# Side-chain changes in a minibinder against holo-[acyl-carrier-protein] synthase

The starting design was a helical minibinder of 79 residues, modelled against the strands of holo-[acyl-carrier-protein] synthase from Nevskiaceae. All structures and binding outcomes described here were computed, and none was measured.

Target sequence: MKPRAPAVPAATDGVAGQLHGVGVDILRVERMERLLDRHGRRVLVKLLCAAELREVRARTNTARALAMCFAAKEAFVKALGTGFSGVGYRDAGVIREHSGRPKLIFSRSMQARLRREGIGAAHLSLSDDGGMVCAYVVLERARQPDRG

Starting binder sequence: MSDEEDLSSEDIQEELDIASSLWKFFSGAKFKSLEALREAAEEELERPKKAGDDSPEKKLMIKMLEKFLEFAAELEKNN

Modelled complex:
């Protein structure tokens, strides 16, 4: 939706179009299998928001679905740059759009925090290559209204 | 049974090493724009190719950076 700033202006620093942060997380699906084996399905309720739970319950490979969600949350927190200080695992989640494309969703409190911190668009990339899940999150700084 | 424990430990360490390297790359740089980040990722891709390192870990890192470049290019089109 929001365009990039055309150039870095010397006199107008702080204009939207800069990045807030980038995060990456890698994990093996087998790690989630072990978590599920040790703790049972209670781990799903602890880590996943309601929307994620509905999608994961419909999946035949629960560990893979959990790995996707978990990697995305970790990548988001890394991109945010503050760690999990005041951030719950349920404050950020992953759903699939109609196209099947993954998208980050946020609790209302997280949305308010992102606005306060000057964070605009959040972008997510998820992949699974032979049981190794990789998530990338790019957070943009909020756009200034005068640049559209 | 016990073999799984040894393999699992090695896999965990390798996973942590790869994630740590990528995390240091992304978190240690002051990227002002998506273009700057893309250029840095492109430079990072060339290092393993110049070294000729064909290890599975390097192949995975190259693949991950290539996927990031595709992601970055898509984000730039929406600019």
């Amino acid at each position: 939706m929001k365009p990039r700033a055309p150039a870095v202006p010397a006199a107008t620093d702080g204009v939207a179009g800069q990045l807030h942060g980038v995060g990456v997380d890698i994990l093996r699906v087998e790690r989630m299998e072990r978590l599920l084996d040790r703790h049972g399905r209670r781990v799903l309720v602890k880590l996943l928001c309601a929307a994620e739970l509905r999608e994961v319950r419909a999946r035949t490979n629960t560990a893979r679905a959990l790995a996707m969600c978990f990697a995305a949350k970790e990548a988001f927190v890394k991109a945010l740059g503050t760690g999990f200080s005041g951030v719950g695992y349920r404050d950020a989640g992953v759903i699939r759009e109609h196209s099947g494309r993954p998208k980050l969703i946020f609790s209302r409190s997280m949305q308010a925090r992102l606005r306060r911190e000057g964070i605009g668009a959040a972008h997510l990339s998820l992949s699974d290559d032979g049981g190794m899940v990789c998530a990338y999150v790019v957070l943009e700084r909020a756009r200034q209204p005068d640049r559209g | 049974m016990s073999d799984e424990e040894d393999l699992s430990s090695e896999d965990i360490q390798e996973e942590l090493d790869i994630a740590s390297s990528l995390w240091k790359f992304f978190s240690g740089a002051k990227f002002k724009s998506l273009e700057a980040l893309r250029e840095a990722a492109e430079e990072e891709l060339e290092r393993p190719k110049k070294a000729g390192d064909d290890s599975p870990e390097k192949k995975l890192m190259i693949k991950m950076l290539e996927k990031f470049l595709e992601f970055a290019a898509e984000l730039e089109k929406n600019n």

The binder's second helix lay across the target's Val22, Val24 and Ile26 and reached its Lys78. The fourth helix covered the target's strands from His123 to Val138, with binder Lys63 forming a salt bridge to Asp129. Each candidate was made from, and compared with, the best design so far, called the current lead.

## Phenylalanine 71 to tyrosine

Changing phenylalanine 71 to tyrosine gave a candidate predicted to bind worse. In the fourth helix, Phe71 had rested against the target's His123, Leu124, Ser125, Tyr136 and Val138. The candidate could not be placed reliably, perhaps because this site lacked room or a partner for the added hydroxyl.

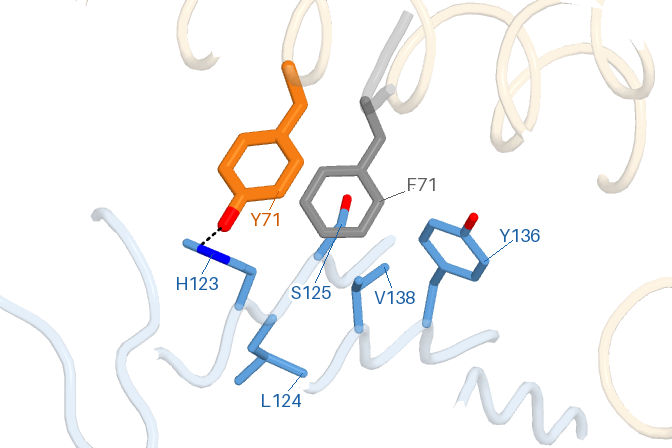
Phenylalanine 71 to tyrosine beside target His123, Leu124, Ser125, Tyr136 and Val138, with the old side chain gray, the new one orange and target residues blue. The close-ups each come from a single predicted structure, whose polar contacts are dashed; a bond that most other predictions lack is treated as absent in the text.

## Glutamate 15 to isoleucine

With glutamate 15 changed to isoleucine, the binder was predicted to bind far worse. This second-helix glutamate had touched the target's Ile26, and its replacement left the binding position uncertain. That nonpolar contact does not explain why an isoleucine fared so poorly.

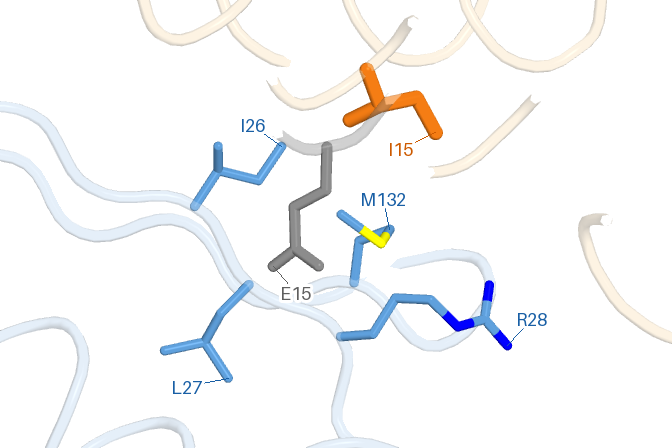
Glutamate 15 to isoleucine, with target Ile26, Leu27, Arg28 and Met132.

## Leucine 34 to isoleucine and glutamate 35 to glutamine

Leucine 34 to isoleucine, paired with glutamate 35 to glutamine, was predicted to bind about as well as the current lead and was not kept. Both lay in the third helix. The binder shifted, and Ile34 settled against the target's Leu19, which Leu34 had only grazed. Neither residue at position 35 made lasting contact with the target.

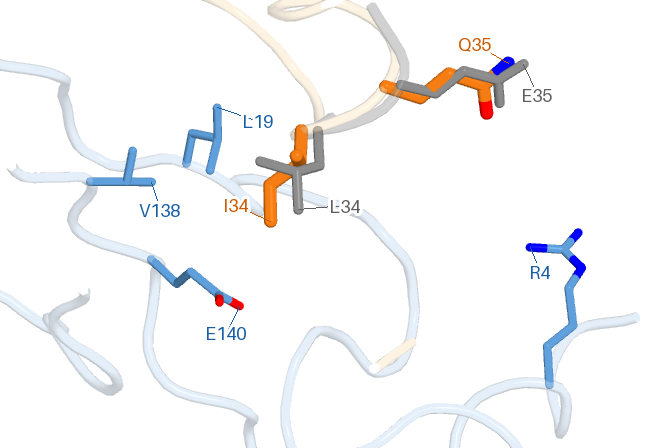
Leucine 34 to isoleucine and glutamate 35 to glutamine, with target Arg4, Leu19, Val138 and Glu140.

## Aspartate 53 to lysine and lysine 67 to leucine

The candidate combining aspartate 53 to lysine with lysine 67 to leucine was predicted to bind better and became the current lead. Loop position 53 had no regular target partner before or after. In the fourth helix, Leu67 retained the lysine's contact with target Ser127 and added Cys134, while a shift in pose brought binder Leu34 onto target Val15. Leucine may have suited this uncharged patch, but neither change was tested alone.

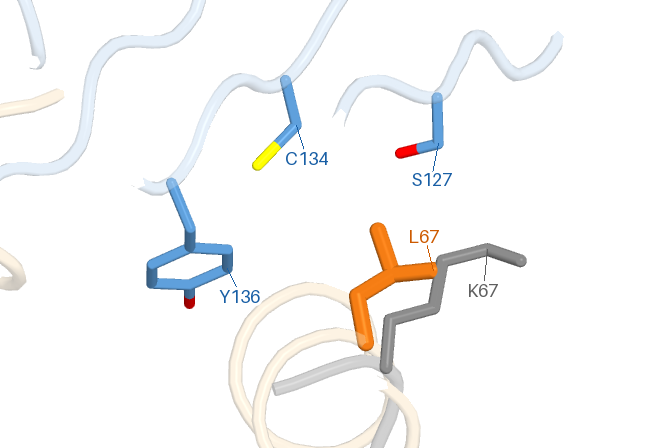
Lysine 67 to leucine, with target Ser127, Cys134 and Tyr136.

## Leucine 34 to histidine and phenylalanine 71 to aspartate

Together, leucine 34 to histidine and phenylalanine 71 to aspartate were predicted to bind far worse. The original side chains had covered the target's Val15 and its patch around Tyr136, respectively, and no dependable pose remained. Both replacements were more polar and may have fitted these surfaces poorly, though their effects could not be separated.

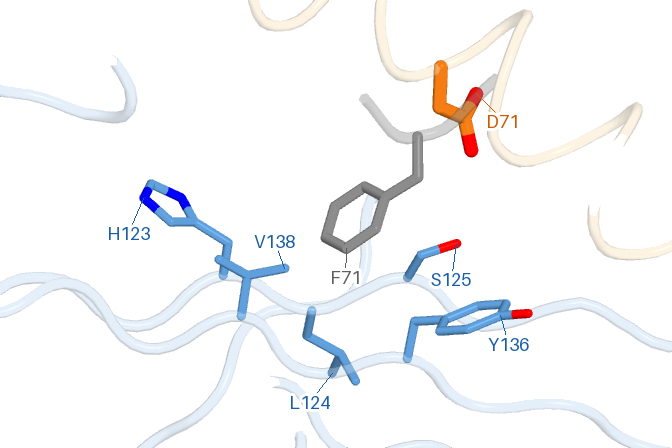
Phenylalanine 71 to aspartate, laid onto the earlier design's pose, with target His123, Leu124, Ser125, Tyr136 and Val138.

## Lysine 32 to aspartate

Changing lysine 32 to aspartate left predicted binding about the same, and the current lead stayed. This loop residue formed a hydrogen bond with the target's Leu19 both before and after. Because the bond joined two backbones, it did not require a particular side chain.

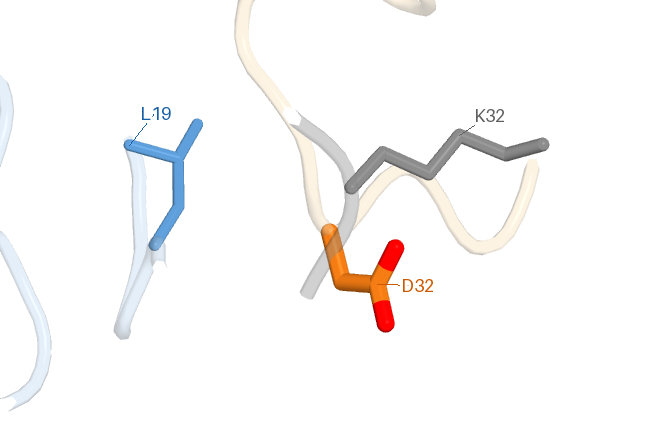
Lysine 32 to aspartate, with target Leu19.

## Lysine 32 to glutamate

Lysine 32 to glutamate was likewise predicted to bind much like the current lead and was set aside. The backbone bond to target Leu19 survived again, suggesting that neither charge nor side-chain length mattered much here.

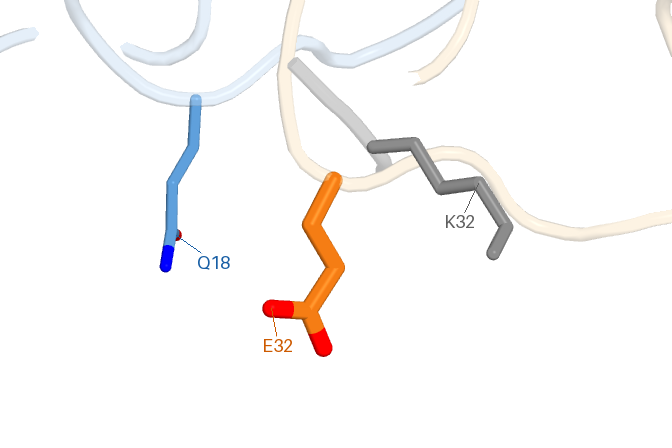
Lysine 32 to glutamate, with target Gln18.

## Leucine 34 to isoleucine

On its own, leucine 34 to isoleucine was predicted to bind better, and it was carried forward. The pose moved as position 34 exchanged the target's Val15 for Leu19, a nonpolar neighbor that isoleucine's branching may have fitted well. Its earlier, neutral showing had included Gln35 and lacked Lys53 and Leu67, so the benefit apparently depended on context.

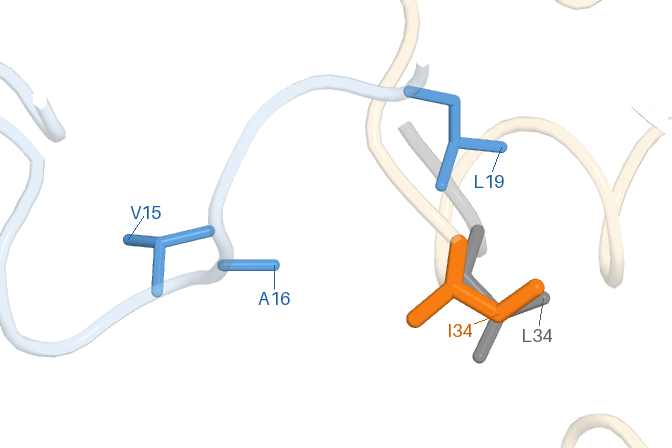
Leucine 34 to isoleucine, with target Val15, Ala16 and Leu19.

## Leucine 75 to arginine

Once leucine 75 was changed to arginine, the binder was predicted to bind far worse. Late in the fourth helix, Leu75 had leaned on the target's His123 and Val138. The candidate had no trustworthy pose, plausibly because a long, charged side chain could not replace that compact nonpolar packing.

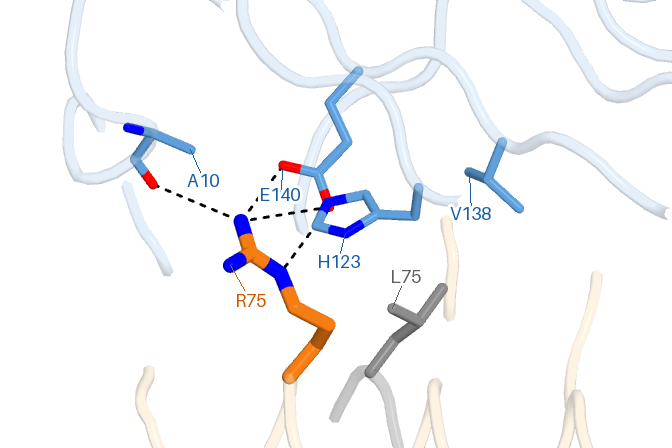
Leucine 75 to arginine, with target Ala10, His123, Val138 and Glu140.

## Glutamate 15 to isoleucine and phenylalanine 71 to glycine

A candidate with glutamate 15 to isoleucine and phenylalanine 71 to glycine was predicted to bind far worse. In the current lead, Glu15 now touched the target's Met132 and formed a salt bridge with Arg28, which isoleucine could not supply. Glycine removed the ring covering target Tyr136 and its neighbors, and the pose became unreliable. Ile15 alone had already fared very poorly, so the glycine's share was unknown.

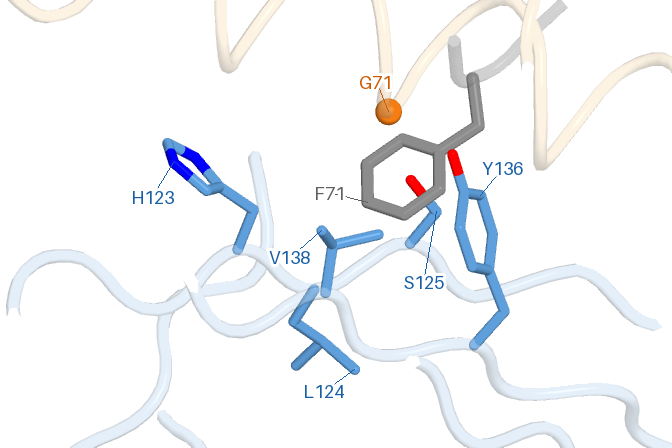
Phenylalanine 71 to glycine, with target His123, Leu124, Ser125, Tyr136 and Val138.

## Lysine 30 to isoleucine

The change of lysine 30 to isoleucine was predicted to bind far worse. Lys30 had lain against the target's His20, and the candidate could not be positioned with confidence. A branched side chain may have disturbed the loop that paired with target Leu19, although the contacts did not establish this.

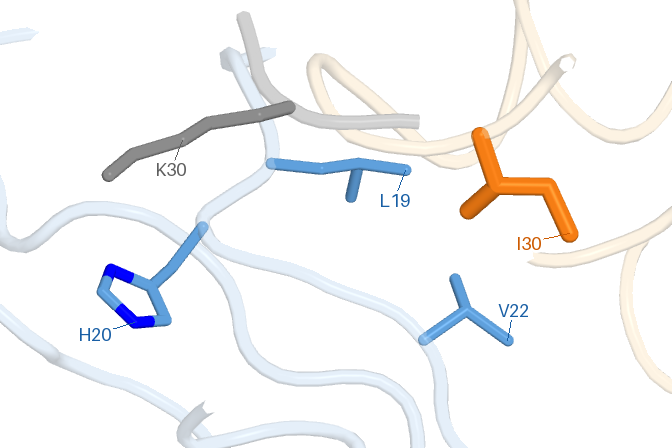
Lysine 30 to isoleucine, laid onto the earlier design's pose, with target Leu19, His20 and Val22.

## Phenylalanine 26 to glutamate

With phenylalanine 26 changed to glutamate, the candidate was predicted to bind far worse. The second-helix ring had covered the target's Val22 and Tyr136, whereas Glu26 formed a salt bridge with its Lys78. As the binder moved, its Glu15 left target Met132 and gained contacts with Leu27, the Arg28 backbone and Arg31. Binder Leu67 lost target Ser127 and Cys134. The new polar contacts apparently could not offset the lost packing.

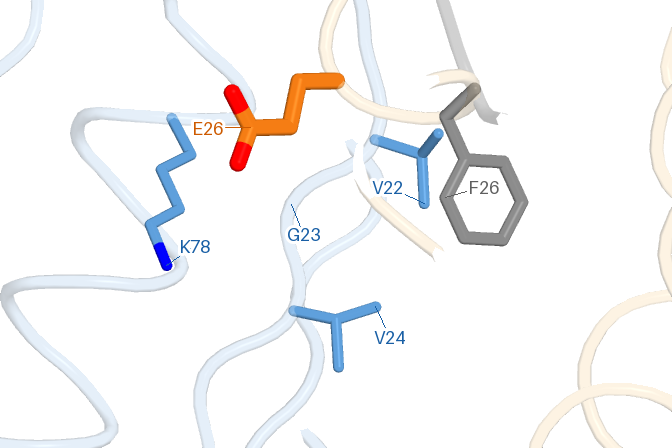
Phenylalanine 26 to glutamate, with the old binder laid onto the new pose and target Val22, Gly23, Val24 and Lys78 drawn.

## Tryptophan 23 to asparagine

Tryptophan 23 to asparagine was predicted to bind better, making this candidate the current lead. In the second helix, Trp23 had rested on the target's Lys78. Asn23 kept that contact, touched target Val24 and hydrogen-bonded to its backbone, suggesting that a small amide suited the exposed strand edge. Elsewhere, binder Met1, Asp6 and Leu7 gained contacts with target Val43, Arg38 (a salt bridge) and Phe70, respectively, while binder Leu67 lost Ser127.

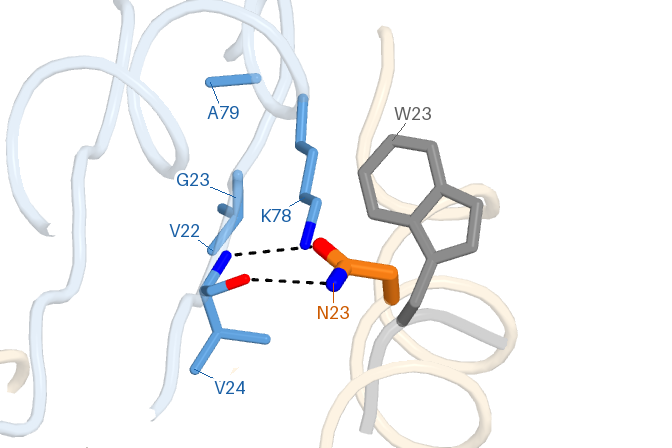
Tryptophan 23 to asparagine, with target Val22, Gly23, Val24, Lys78 and Ala79.

## Alanine 19 to threonine and proline 48 to threonine

Combined, alanine 19 to threonine and proline 48 to threonine were predicted to bind better, and both were retained. In the second helix, Ala19 had sat against the target's Ile26, while Thr19 only brushed Val24, Asp25, Ile26 and Lys78. Binder Glu15 also lost Ile26, and position 48 never held a target contact. These contacts did not explain the gain. Removing proline may have steadied the third helix, but neither change was isolated.

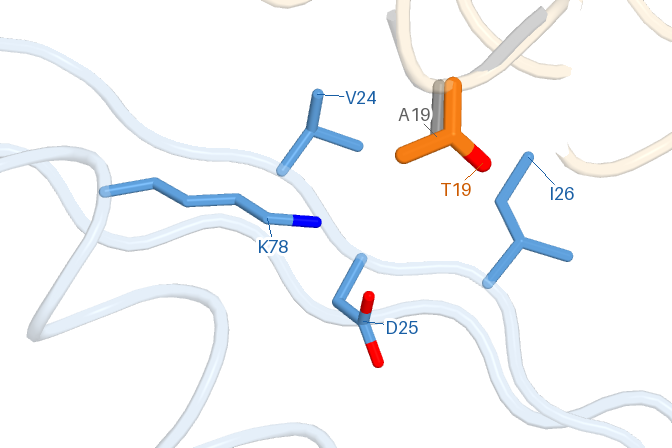
Alanine 19 to threonine, with target Val24, Asp25, Ile26 and Lys78.

## Glutamate 57 to tyrosine and leucine 60 to valine

Glutamate 57 to tyrosine with leucine 60 to valine was predicted to bind about equally well and was not adopted. Both lay in the fourth helix, where position 57 remained without a consistent target partner. Leu60 had packed against the target's Ile26 and Met132, while the shorter valine scarcely reached Ile26. That loss appeared tolerable, at least alongside Tyr57.

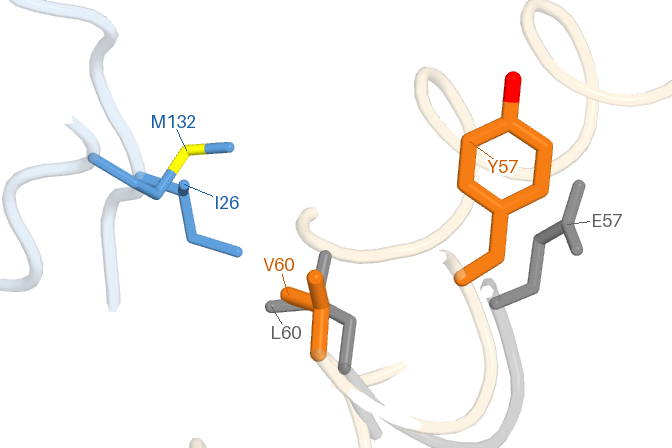
Leucine 60 to valine and glutamate 57 to tyrosine, with target Ile26 and Met132.

## Lysine 49 to glutamate

Predicted binding was essentially unchanged by lysine 49 to glutamate, and the current lead stood. Neither side chain at this third-helix position engaged the target steadily, which probably explained the tolerance of a reversed charge.

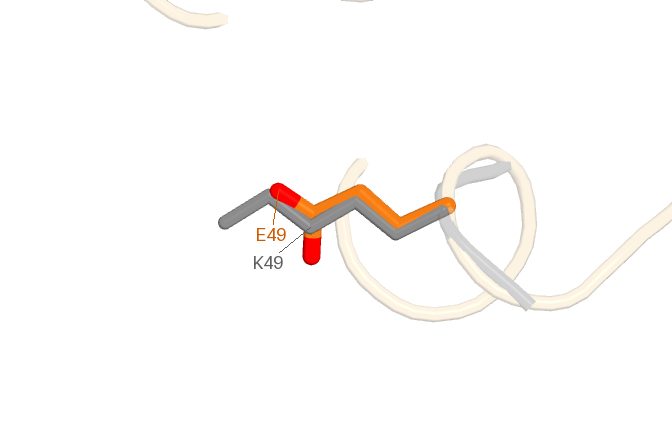
Lysine 49 to glutamate, with no target residue close enough to be drawn.

## What the predictions favored against this target

The best design carried Thr19, Asn23, Ile34, Thr48, Lys53 and Leu67. It was predicted to bind far better than the starting design, with a confidently modelled interface.

Final binder sequence: MSDEEDLSSEDIQEELDITSSLNKFFSGAKFKSIEALREAAEEELERTKKAGKDSPEKKLMIKMLELFLEFAAELEKNN

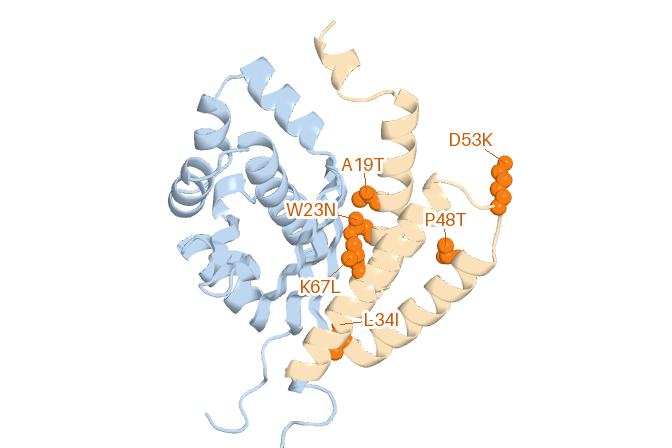
The final complex, with the target pale blue, the binder pale orange and side chains that differ from the start shown as orange spheres.

The predictions favored nonpolar cover for the target's strands: binder Phe26 on Val22 and Tyr136, Phe71 between His123 and Val138, and Leu75 beside it. Binder Leu22, Met64, Leu67 and Phe68 extended this surface, though none was tested alone. Isoleucine was favored at binder position 34 in one setting, but it held no steady target contact in the final complex.

Polar groups were favored where they had specific partners: binder Asn23 at the backbone of target Val24, and binder Glu15 at target Arg28. The binder's untested Lys63 still paired with target Asp129, and its loop backbone at positions 31 and 32 bonded to target Leu19. Binder positions 32 and 49 tolerated either charge. The predictions argued against charged replacements for binder Phe26 or Leu75, even an added hydroxyl on Phe71, and isoleucine in place of Glu15 or Lys30.